# Designing a minibinder for ribosomal protein bS20

How does a binder grip a helical surface crowded with positive charge? The site on the bacterial small ribosomal subunit protein bS20 is rich in arginine and lysine, with a few hydrophobic side chains among them. A partner has to accommodate both kinds of chemistry, while water competes for every charged group.

Target sequence: MANIRSQIKRNRQNEKRRLRNRIYRGSARKAIKRARLAMEAQNLEEAIEAVRLAVKRLDKAAQKGSIHKRNAARRKSRLMKRLAALQAAQQGQQAAS

Starting binder, 86 residues: SEDELVEKVVNALGDIKSHLEIIATGEGGYSDAQVIAIKKSFITYVEALIAEVERDLDEDDELEALREVLEQTRESLAKNEHNLNQ

Folding the sequences together gives this model.
């Protein structure tokens, strides 16, 4: 049976873990939203920067254990594929006469 | 750095919640005046931290967590001050 001091220490660590996860996951989610909006607006210059930031935030969240590394890798892959499609679409438009 | 500010927020919220829990159990043996002083100091610190996060991170999730604790601590302080005046 845990004493009150042990229970309070465990609760503190649990709260810190929950808050850290909320913060790092939220930071990644916000960066992904910025990237998605830039790509939906077909703003390639902004999309490139926004995807770079989102990759950085996903890596940070995975490093801190706030998301699984496989989840971060999947989300990065999806962002990079979308960015490549936007780049290809704009190059195709430039090449069309 | 962003990592330093995130850890500062996490530590502050965890430590404040833990200390409020100790106060609520009565285990710390705090007087009514000590409880009021402690809660006022928590409010001041959280307000300063909110200003730091608004300036340096532009992150809504940290602000939401800080504002939740700020509101809860203010409500708790108001009850302590009311009871002290009885």
């Amino acid at each position: 049976m845990a004493n009150i001091r042990s229970q309070i220490k465990r609760n503190r660590q649990n709260e810190k873990r929950r808050l850290r996860n909320r913060i790092y996951r939220g930071s990644a989610r916000k960066a992904i939203k910025r990237a998605r909006l830039a790509m939906e607006a077909q703003n390639l210059e902004e999309a490139i920067e926004a995807v770079r930031l989102a990759v950085k935030r996903l890596d940070k969240a995975a490093q801190k254990g706030s998301i699984h590394k496989r989840n971060a890798a999947r989300r990065k892959s999806r962002l990079m594929k979308r960015l490549a499609a936007l780049q290809a679409a704009q190059q195709g438009q430039q090449a069309a006469s | 750095s962003e990592d330093e500010l995130v850890e500062k927020v996490v530590n502050a919220l965890g430590d404040i919640k833990s200390h409020l829990e100790i106060i609520a159990t009565g285990e710390g043996g705090y007087s009514d005046a000590q409880v009021i002083a402690i809660k006022k100091s928590f409010i001041t610190y959280v307000e300063a931290l909110i200003a730091e996060v608004e300036r340096d991170l532009d992150e809504d999730d940290e602000l939401e967590a800080l504002r939740e604790v700020l509101e809860q601590t203010r409500e708790s302080l108001a009850k302590n001050e009311h009871n002290l005046n009885q």

All structures and outcomes here are model predictions, untested by experiment.

In the starting design, helix 1 of the binder supplies most of the interface. Its Val6, Val10 and Leu13 lie against the target's stretch from Lys16 to Tyr24, while its Glu2, Asp3, Glu7 and Asp15 pair with basic side chains. Binder helix 3 reaches target Arg22 and Ile23. Each candidate carries one mutation and is compared with the working design, the best sequence up to that point.

## V10R

V10R is expected to make a weaker binder. Val10, in binder helix 1, rests against target Lys16 and Arg20, and with arginine in its place the model finds no reliable binding arrangement. Valine can use the hydrocarbon stems of these basic residues, whereas arginine probably brings too much length as well as a repelling charge. Val10 stays.

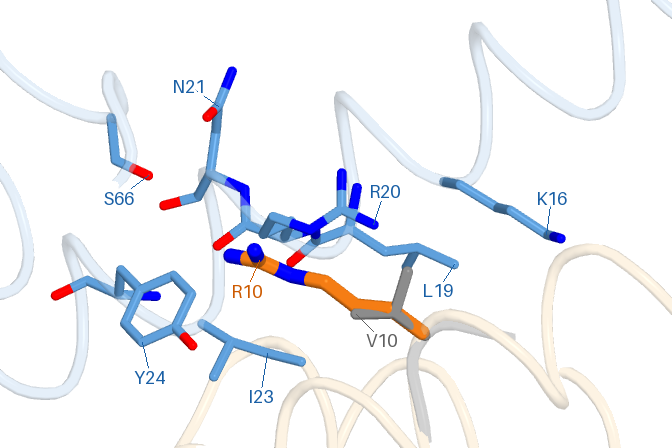
V10R laid onto the earlier design's pose near target Lys16, Leu19, Arg20 and Ile23, with the old side chain in gray, the new one in orange and target residues in blue. Dashes in these pictures mark polar contacts in a single prediction; the text counts only contacts that most of the models share.

## S18N

S18N is expected to make little difference. Ser18 in binder helix 1 touches target Arg12, and asparagine keeps that contact while adding a hydrogen bond. Such a bond may gain little because it replaces bonds to water. The working design keeps serine.

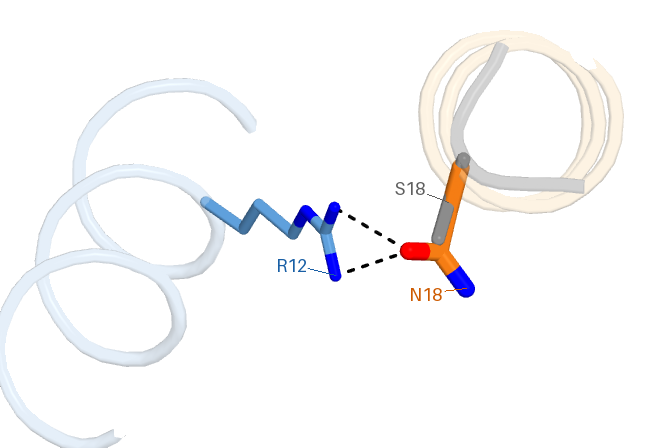
S18N beside target Arg12, with the old binder laid onto the new pose.

## E2T

The mutation E2T is expected to hurt. Glu2, at the start of binder helix 1, forms a salt bridge with target Arg57, while the threonine candidate cannot be placed on the target with confidence. Lost charge pairing is one possible cause, but threonine also branches close to the backbone, which suits helices poorly. This comparison cannot separate the two, and Glu2 is retained.

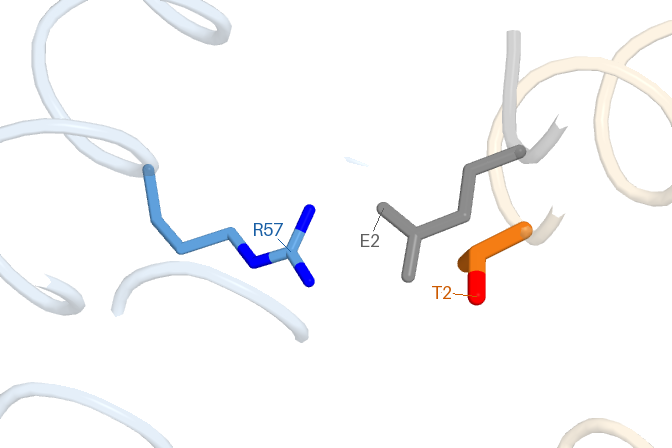
E2T shown with target Arg57.

## E62A

E62A is expected to make a stronger binder. Glu62 in binder helix 3 lies against target Ile23, and alanine preserves the contact. Elsewhere, binder Asp3 gains a hydrogen bond to target Tyr24, and binder Glu59 and Asp61 settle against target Ile23 and Arg22, respectively.

Isoleucine offers a carboxylate no polar partner, so a small nonpolar residue plausibly fits better and lets its neighbors approach. This candidate becomes the working design.

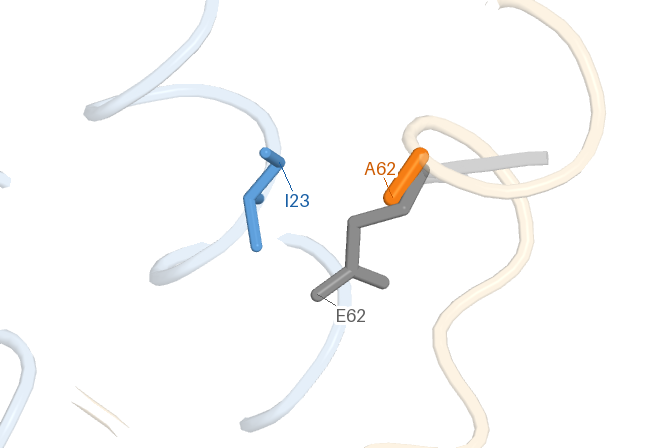
E62A shown with target Ile23.

## D60T

With D60T, predicted binding stays about level. Asp60 in binder helix 3 forms a salt bridge with target Lys30, which threonine replaces with a hydrogen bond and packing. Binder Asp58 also loses its bridge to that lysine. The new contacts may offset the old, or this pairing may contribute little. The mutation is not carried forward.

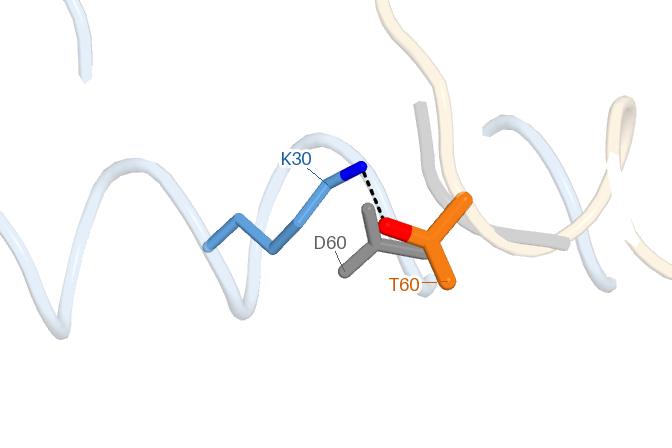
D60T beside target Lys30.

## V10W

V10W is expected to hurt severely. In the working design, binder Val10 nestles among target Lys16, Leu19 and Arg20, but tryptophan leaves the model without a dependable complex. Its double ring is probably too large for the space, which suggests that bulk can disrupt this position even without a charge. Valine remains.

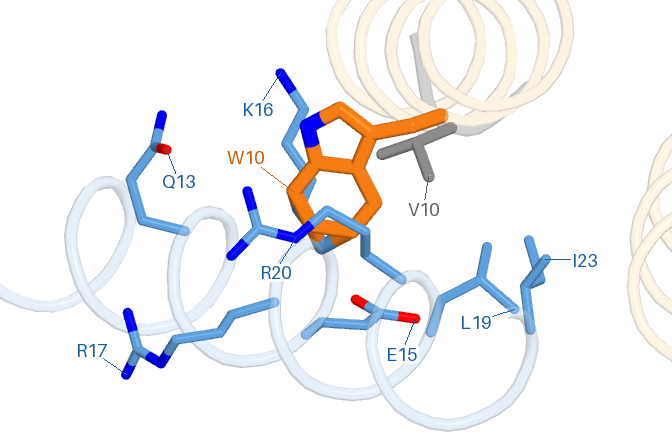
V10W among target residues including Lys16, Leu19, Arg20 and Ile23.

## N11D

N11D is expected to neither help nor hurt. The hydrogen bond from Asn11, in binder helix 1, to target Lys16 becomes a salt bridge. Aspartate complements the lysine's charge, but it is also harder to strip of water, and the effects may cancel. Asn11 is kept.

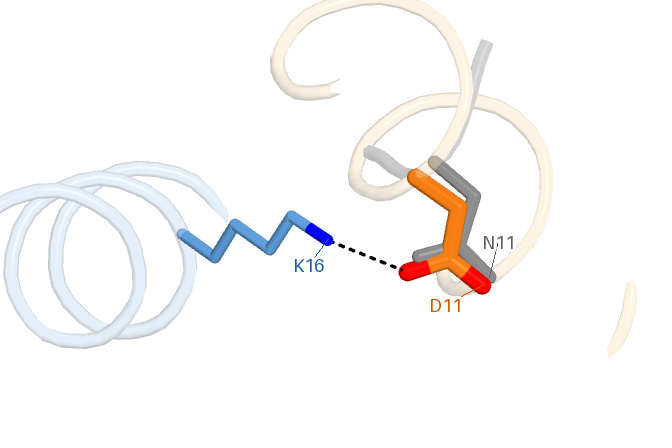
N11D shown with target Lys16.

## V6Y

The V6Y candidate is expected to be a weaker binder. Val6 in binder helix 1 sits against target Ile23 and Tyr24, and tyrosine keeps these contacts while adding a hydrogen bond to target Ser27. Binder Lys17, Ile22 and Glu27 also gain packing with target Glu15, Ile8 and Ile4, respectively, but binder Asp3 loses its hydrogen bond to target Tyr24.

The ring may alter how the helix sits, at a cost that the added contacts do not repay. The working design retains Val6.

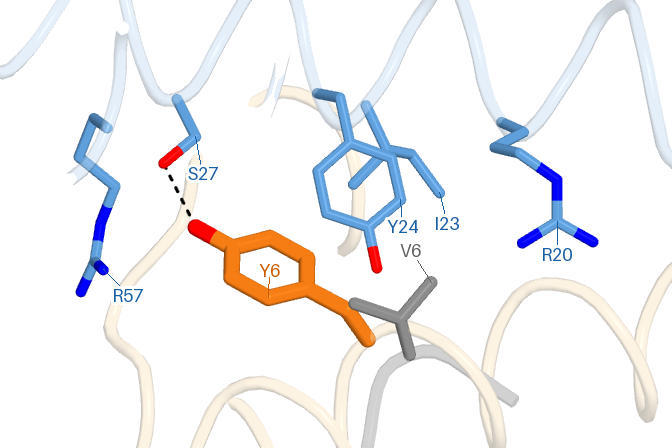
V6Y with target Arg20, Ile23, Tyr24, Ser27 and Arg57.

## V10Y

V10Y is expected to give a much weaker binder. The fit of binder Val10 against target Lys16, Leu19 and Arg20 gives way to a complex too uncertain to interpret. As with tryptophan, an aromatic ring probably holds the helices apart where they need to come close. The mutation is set aside.

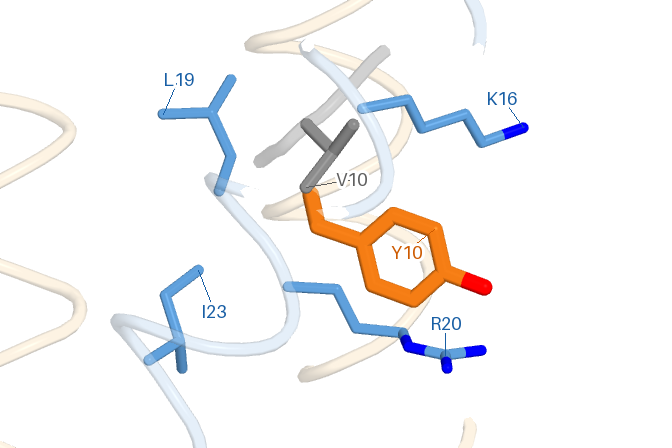
V10Y among target Lys16, Leu19, Arg20 and Ile23.

## E59I

No real change in binding is expected from E59I. Glu59, in the binder loop before helix 3, contacts target Ile23 and Ser27, and isoleucine does the same. Binder Glu64 gains a salt bridge to target Arg22, while binder Asp58 loses a backbone hydrogen bond with target Lys30. Greater hydrophobicity alone appears to offer little here, and E59I is not adopted.

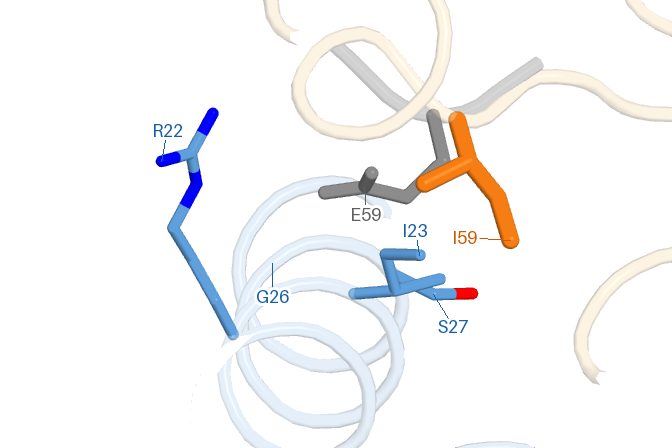
E59I near target Arg22, Ile23, Gly26 and Ser27.

## E2N

The E2N candidate is expected to bind about as well as the working design. Asparagine only grazes target Arg57, giving up the salt bridge made by binder Glu2, while binder Asp61 gains one with target Arg22.

The bridge at position 2 therefore seems dispensable. The E2T result may instead reflect threonine's shape or a lack of compensation elsewhere. Glu2 stays in place.

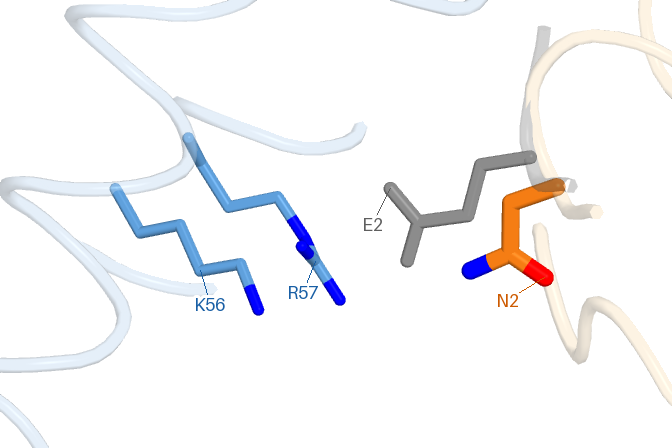
E2N beside target Lys56 and Arg57.

## A62L

A62L is expected to be neutral. Leucine, like alanine, meets target Ile23 from binder helix 3. Binder Lys17 and Ser18 gain contact with target Arg12, though the lysine brings like charges together, and binder Asp58 loses its salt bridge and backbone hydrogen bond with target Lys30. There seems to be room for a larger aliphatic side chain but no net reward, so alanine is kept.

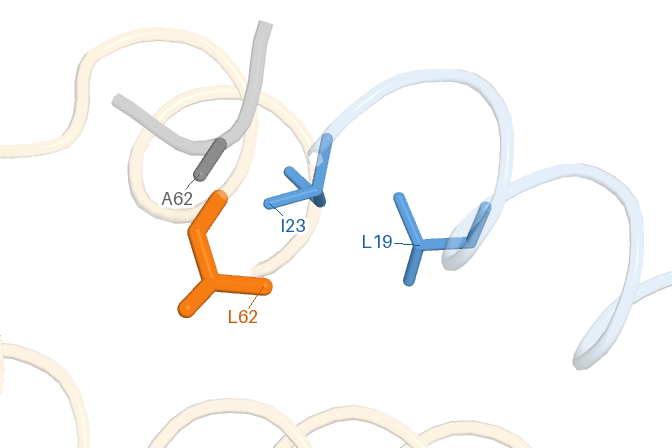
A62L with target Leu19 and Ile23.

## L57Q

L57Q leaves expected binding much as it is. Leu57, in a binder loop, only brushes target Ile23, and glutamine makes no consistent contact. The binder shifts: its Asn11 and Lys17 gain packing with target Lys16 and Glu15, and its Asp15 pairs with target Arg12. Meanwhile, its Asp58 loses its bonds to target Lys30 and its Glu59 leaves target Ile23. Gains along helix 1 may balance losses in the loop. Leu57 remains.

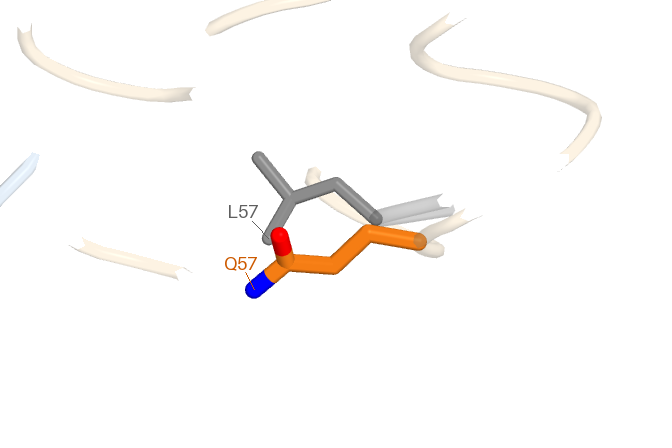
L57Q with the old binder laid onto the new pose and no target residue close enough to be drawn.

## A62F

A62F is expected to hurt. Phenylalanine still contacts target Ile23, and binder Ser18, Ile22 and Glu27 gain packing with target Arg12, Ile8 and Ile4. However, binder Asp3 loses its hydrogen bond to target Tyr24, binder Asp58 its bridge to target Lys30, and binder Glu59 its contact with target Ile23.

Since leucine is tolerated, the broad, rigid ring is the likely difficulty, perhaps lifting this end of the binder. Ala62 is retained.

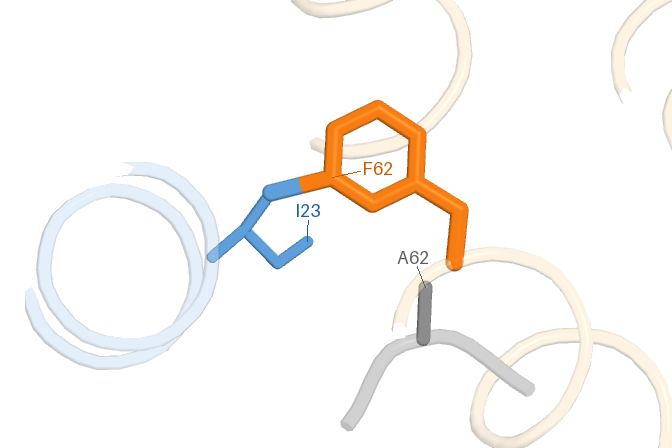
A62F beside target Ile23.

## V10I

V10I is expected to have little effect on binding. Isoleucine keeps the packing of binder Val10 against target Lys16 and Leu19, though not against Arg20. It resembles valine in branching and polarity, which probably explains why it is tolerated where arginine and the aromatic residues are not. The working design keeps valine.

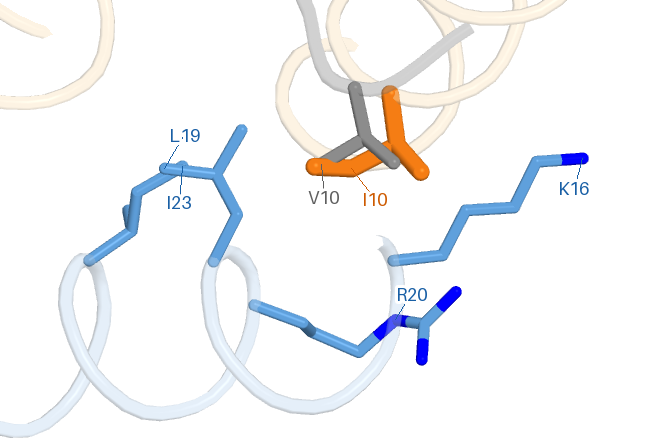
V10I with target Lys16, Leu19, Arg20 and Ile23.

## L13V

The L13V candidate is expected to be a much stronger binder. In the working design, Leu13 of binder helix 1 makes only glancing contact with target Leu19, whereas valine packs against it. Binder Ser18 and Glu21 gain contact with target Arg12 and Ile8, and binder Asp61 forms a salt bridge with target Arg22. Binder Asp58 loses its bonds to target Lys30.

A shorter side chain can make fuller contact if it lets the backbones approach, and that is a plausible reading here. L13V joins E62A in the working design.

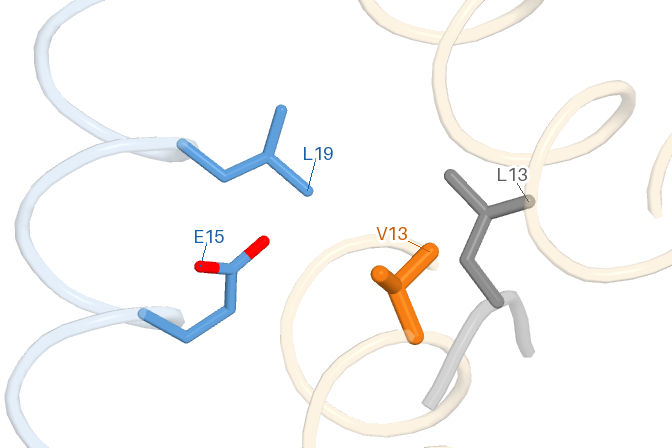
L13V beside target Glu15 and Leu19.

## E59S

E59S is expected to help. Glu59 in the binder loop lies against target Ile23, while serine hardly reaches it, and binder Asp58 regains its salt bridge to target Lys30.

Isoleucine, tried before L13V, also removes the charge but brings no benefit, so serine's small size may be what eases the loop's fit. The restored bridge is an uncertain explanation, since other candidates lose it without a predicted penalty. E59S is carried forward.

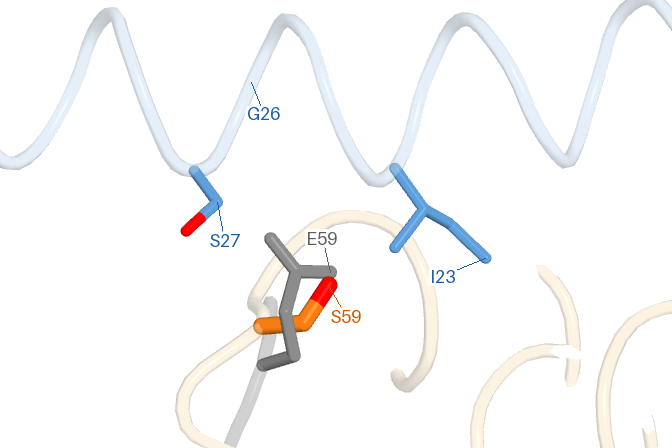
E59S near target Ile23, Gly26 and Ser27.

## V6I

With V6I, binding is expected to stay about the same. Isoleucine rests against target Ile23 and Tyr24 just as binder Val6 does. This helix 1 position apparently accepts an extra carbon more readily than a tyrosine ring, but gains nothing from it. Val6 stays.

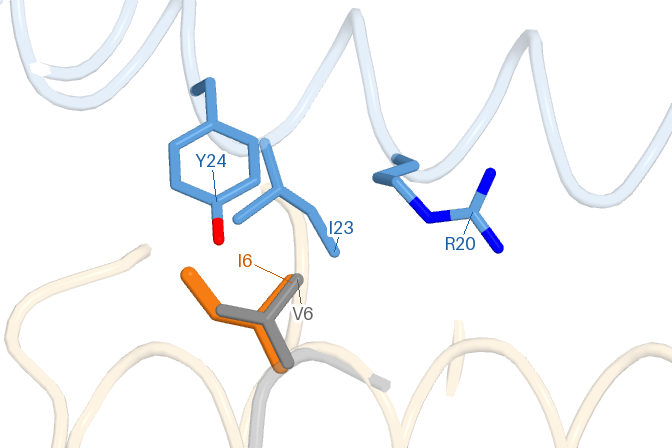
V6I with target Arg20, Ile23 and Tyr24.

## L13V/E59S/E62A

The best design overall carries L13V/E59S/E62A. It is expected to be a much stronger binder than the starting design, and its interface is modelled with confidence.

Final sequence: SEDELVEKVVNAVGDIKSHLEIIATGEGGYSDAQVIAIKKSFITYVEALIAEVERDLDSDDALEALREVLEQTRESLAKNEHNLNQ

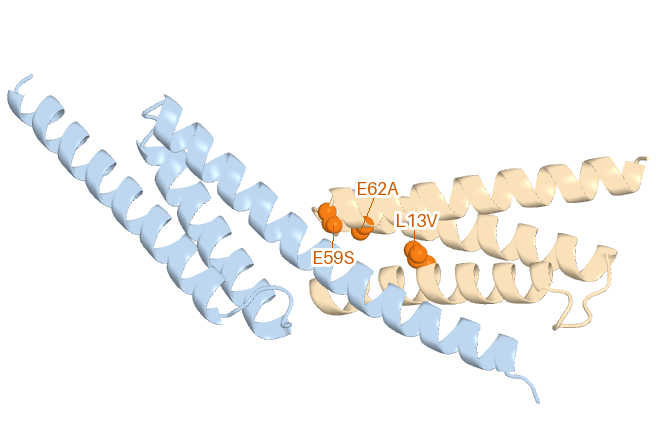
The whole final complex, with the target in pale blue, the binder in pale orange and the side chains of L13V/E59S/E62A as orange spheres.

## What bS20 asks of a binder

The predictions favor a center of compact nonpolar side chains. Binder Val6, Val10 and Val13 cover target Leu19, Ile23 and Tyr24 and lie against Lys16 and Arg20, while binder Ala62 and Ala65 meet target Ile23 and Leu19 from helix 3. Isoleucine is tolerated at binder positions 6 and 10, and leucine at 62. Valine is strongly preferred over leucine at 13, and serine over glutamate at 59.

Around this center, the favored design answers positive charge with acidic residues. Binder Asp3 pairs with target Lys60 and Lys64, and in the same binder-to-target order, Glu2 pairs with Arg57, Glu7 with Arg20, Asp15 with Lys16, Asp58 and Asp60 with Lys30, and Asp61 and Glu64 with Arg22. Several polar contacts appear exchangeable, and an added hydrogen bond at binder position 18 or salt bridge at 11 brings no predicted gain.

The predictions disfavor the aromatic residues tried at binder positions 6, 10 and 62, along with arginine at 10, glutamate at 62 and threonine at 2. They favor small side chains where the binder meets the target's hydrophobic patch, with negative charge placed where a lysine or arginine can reach it.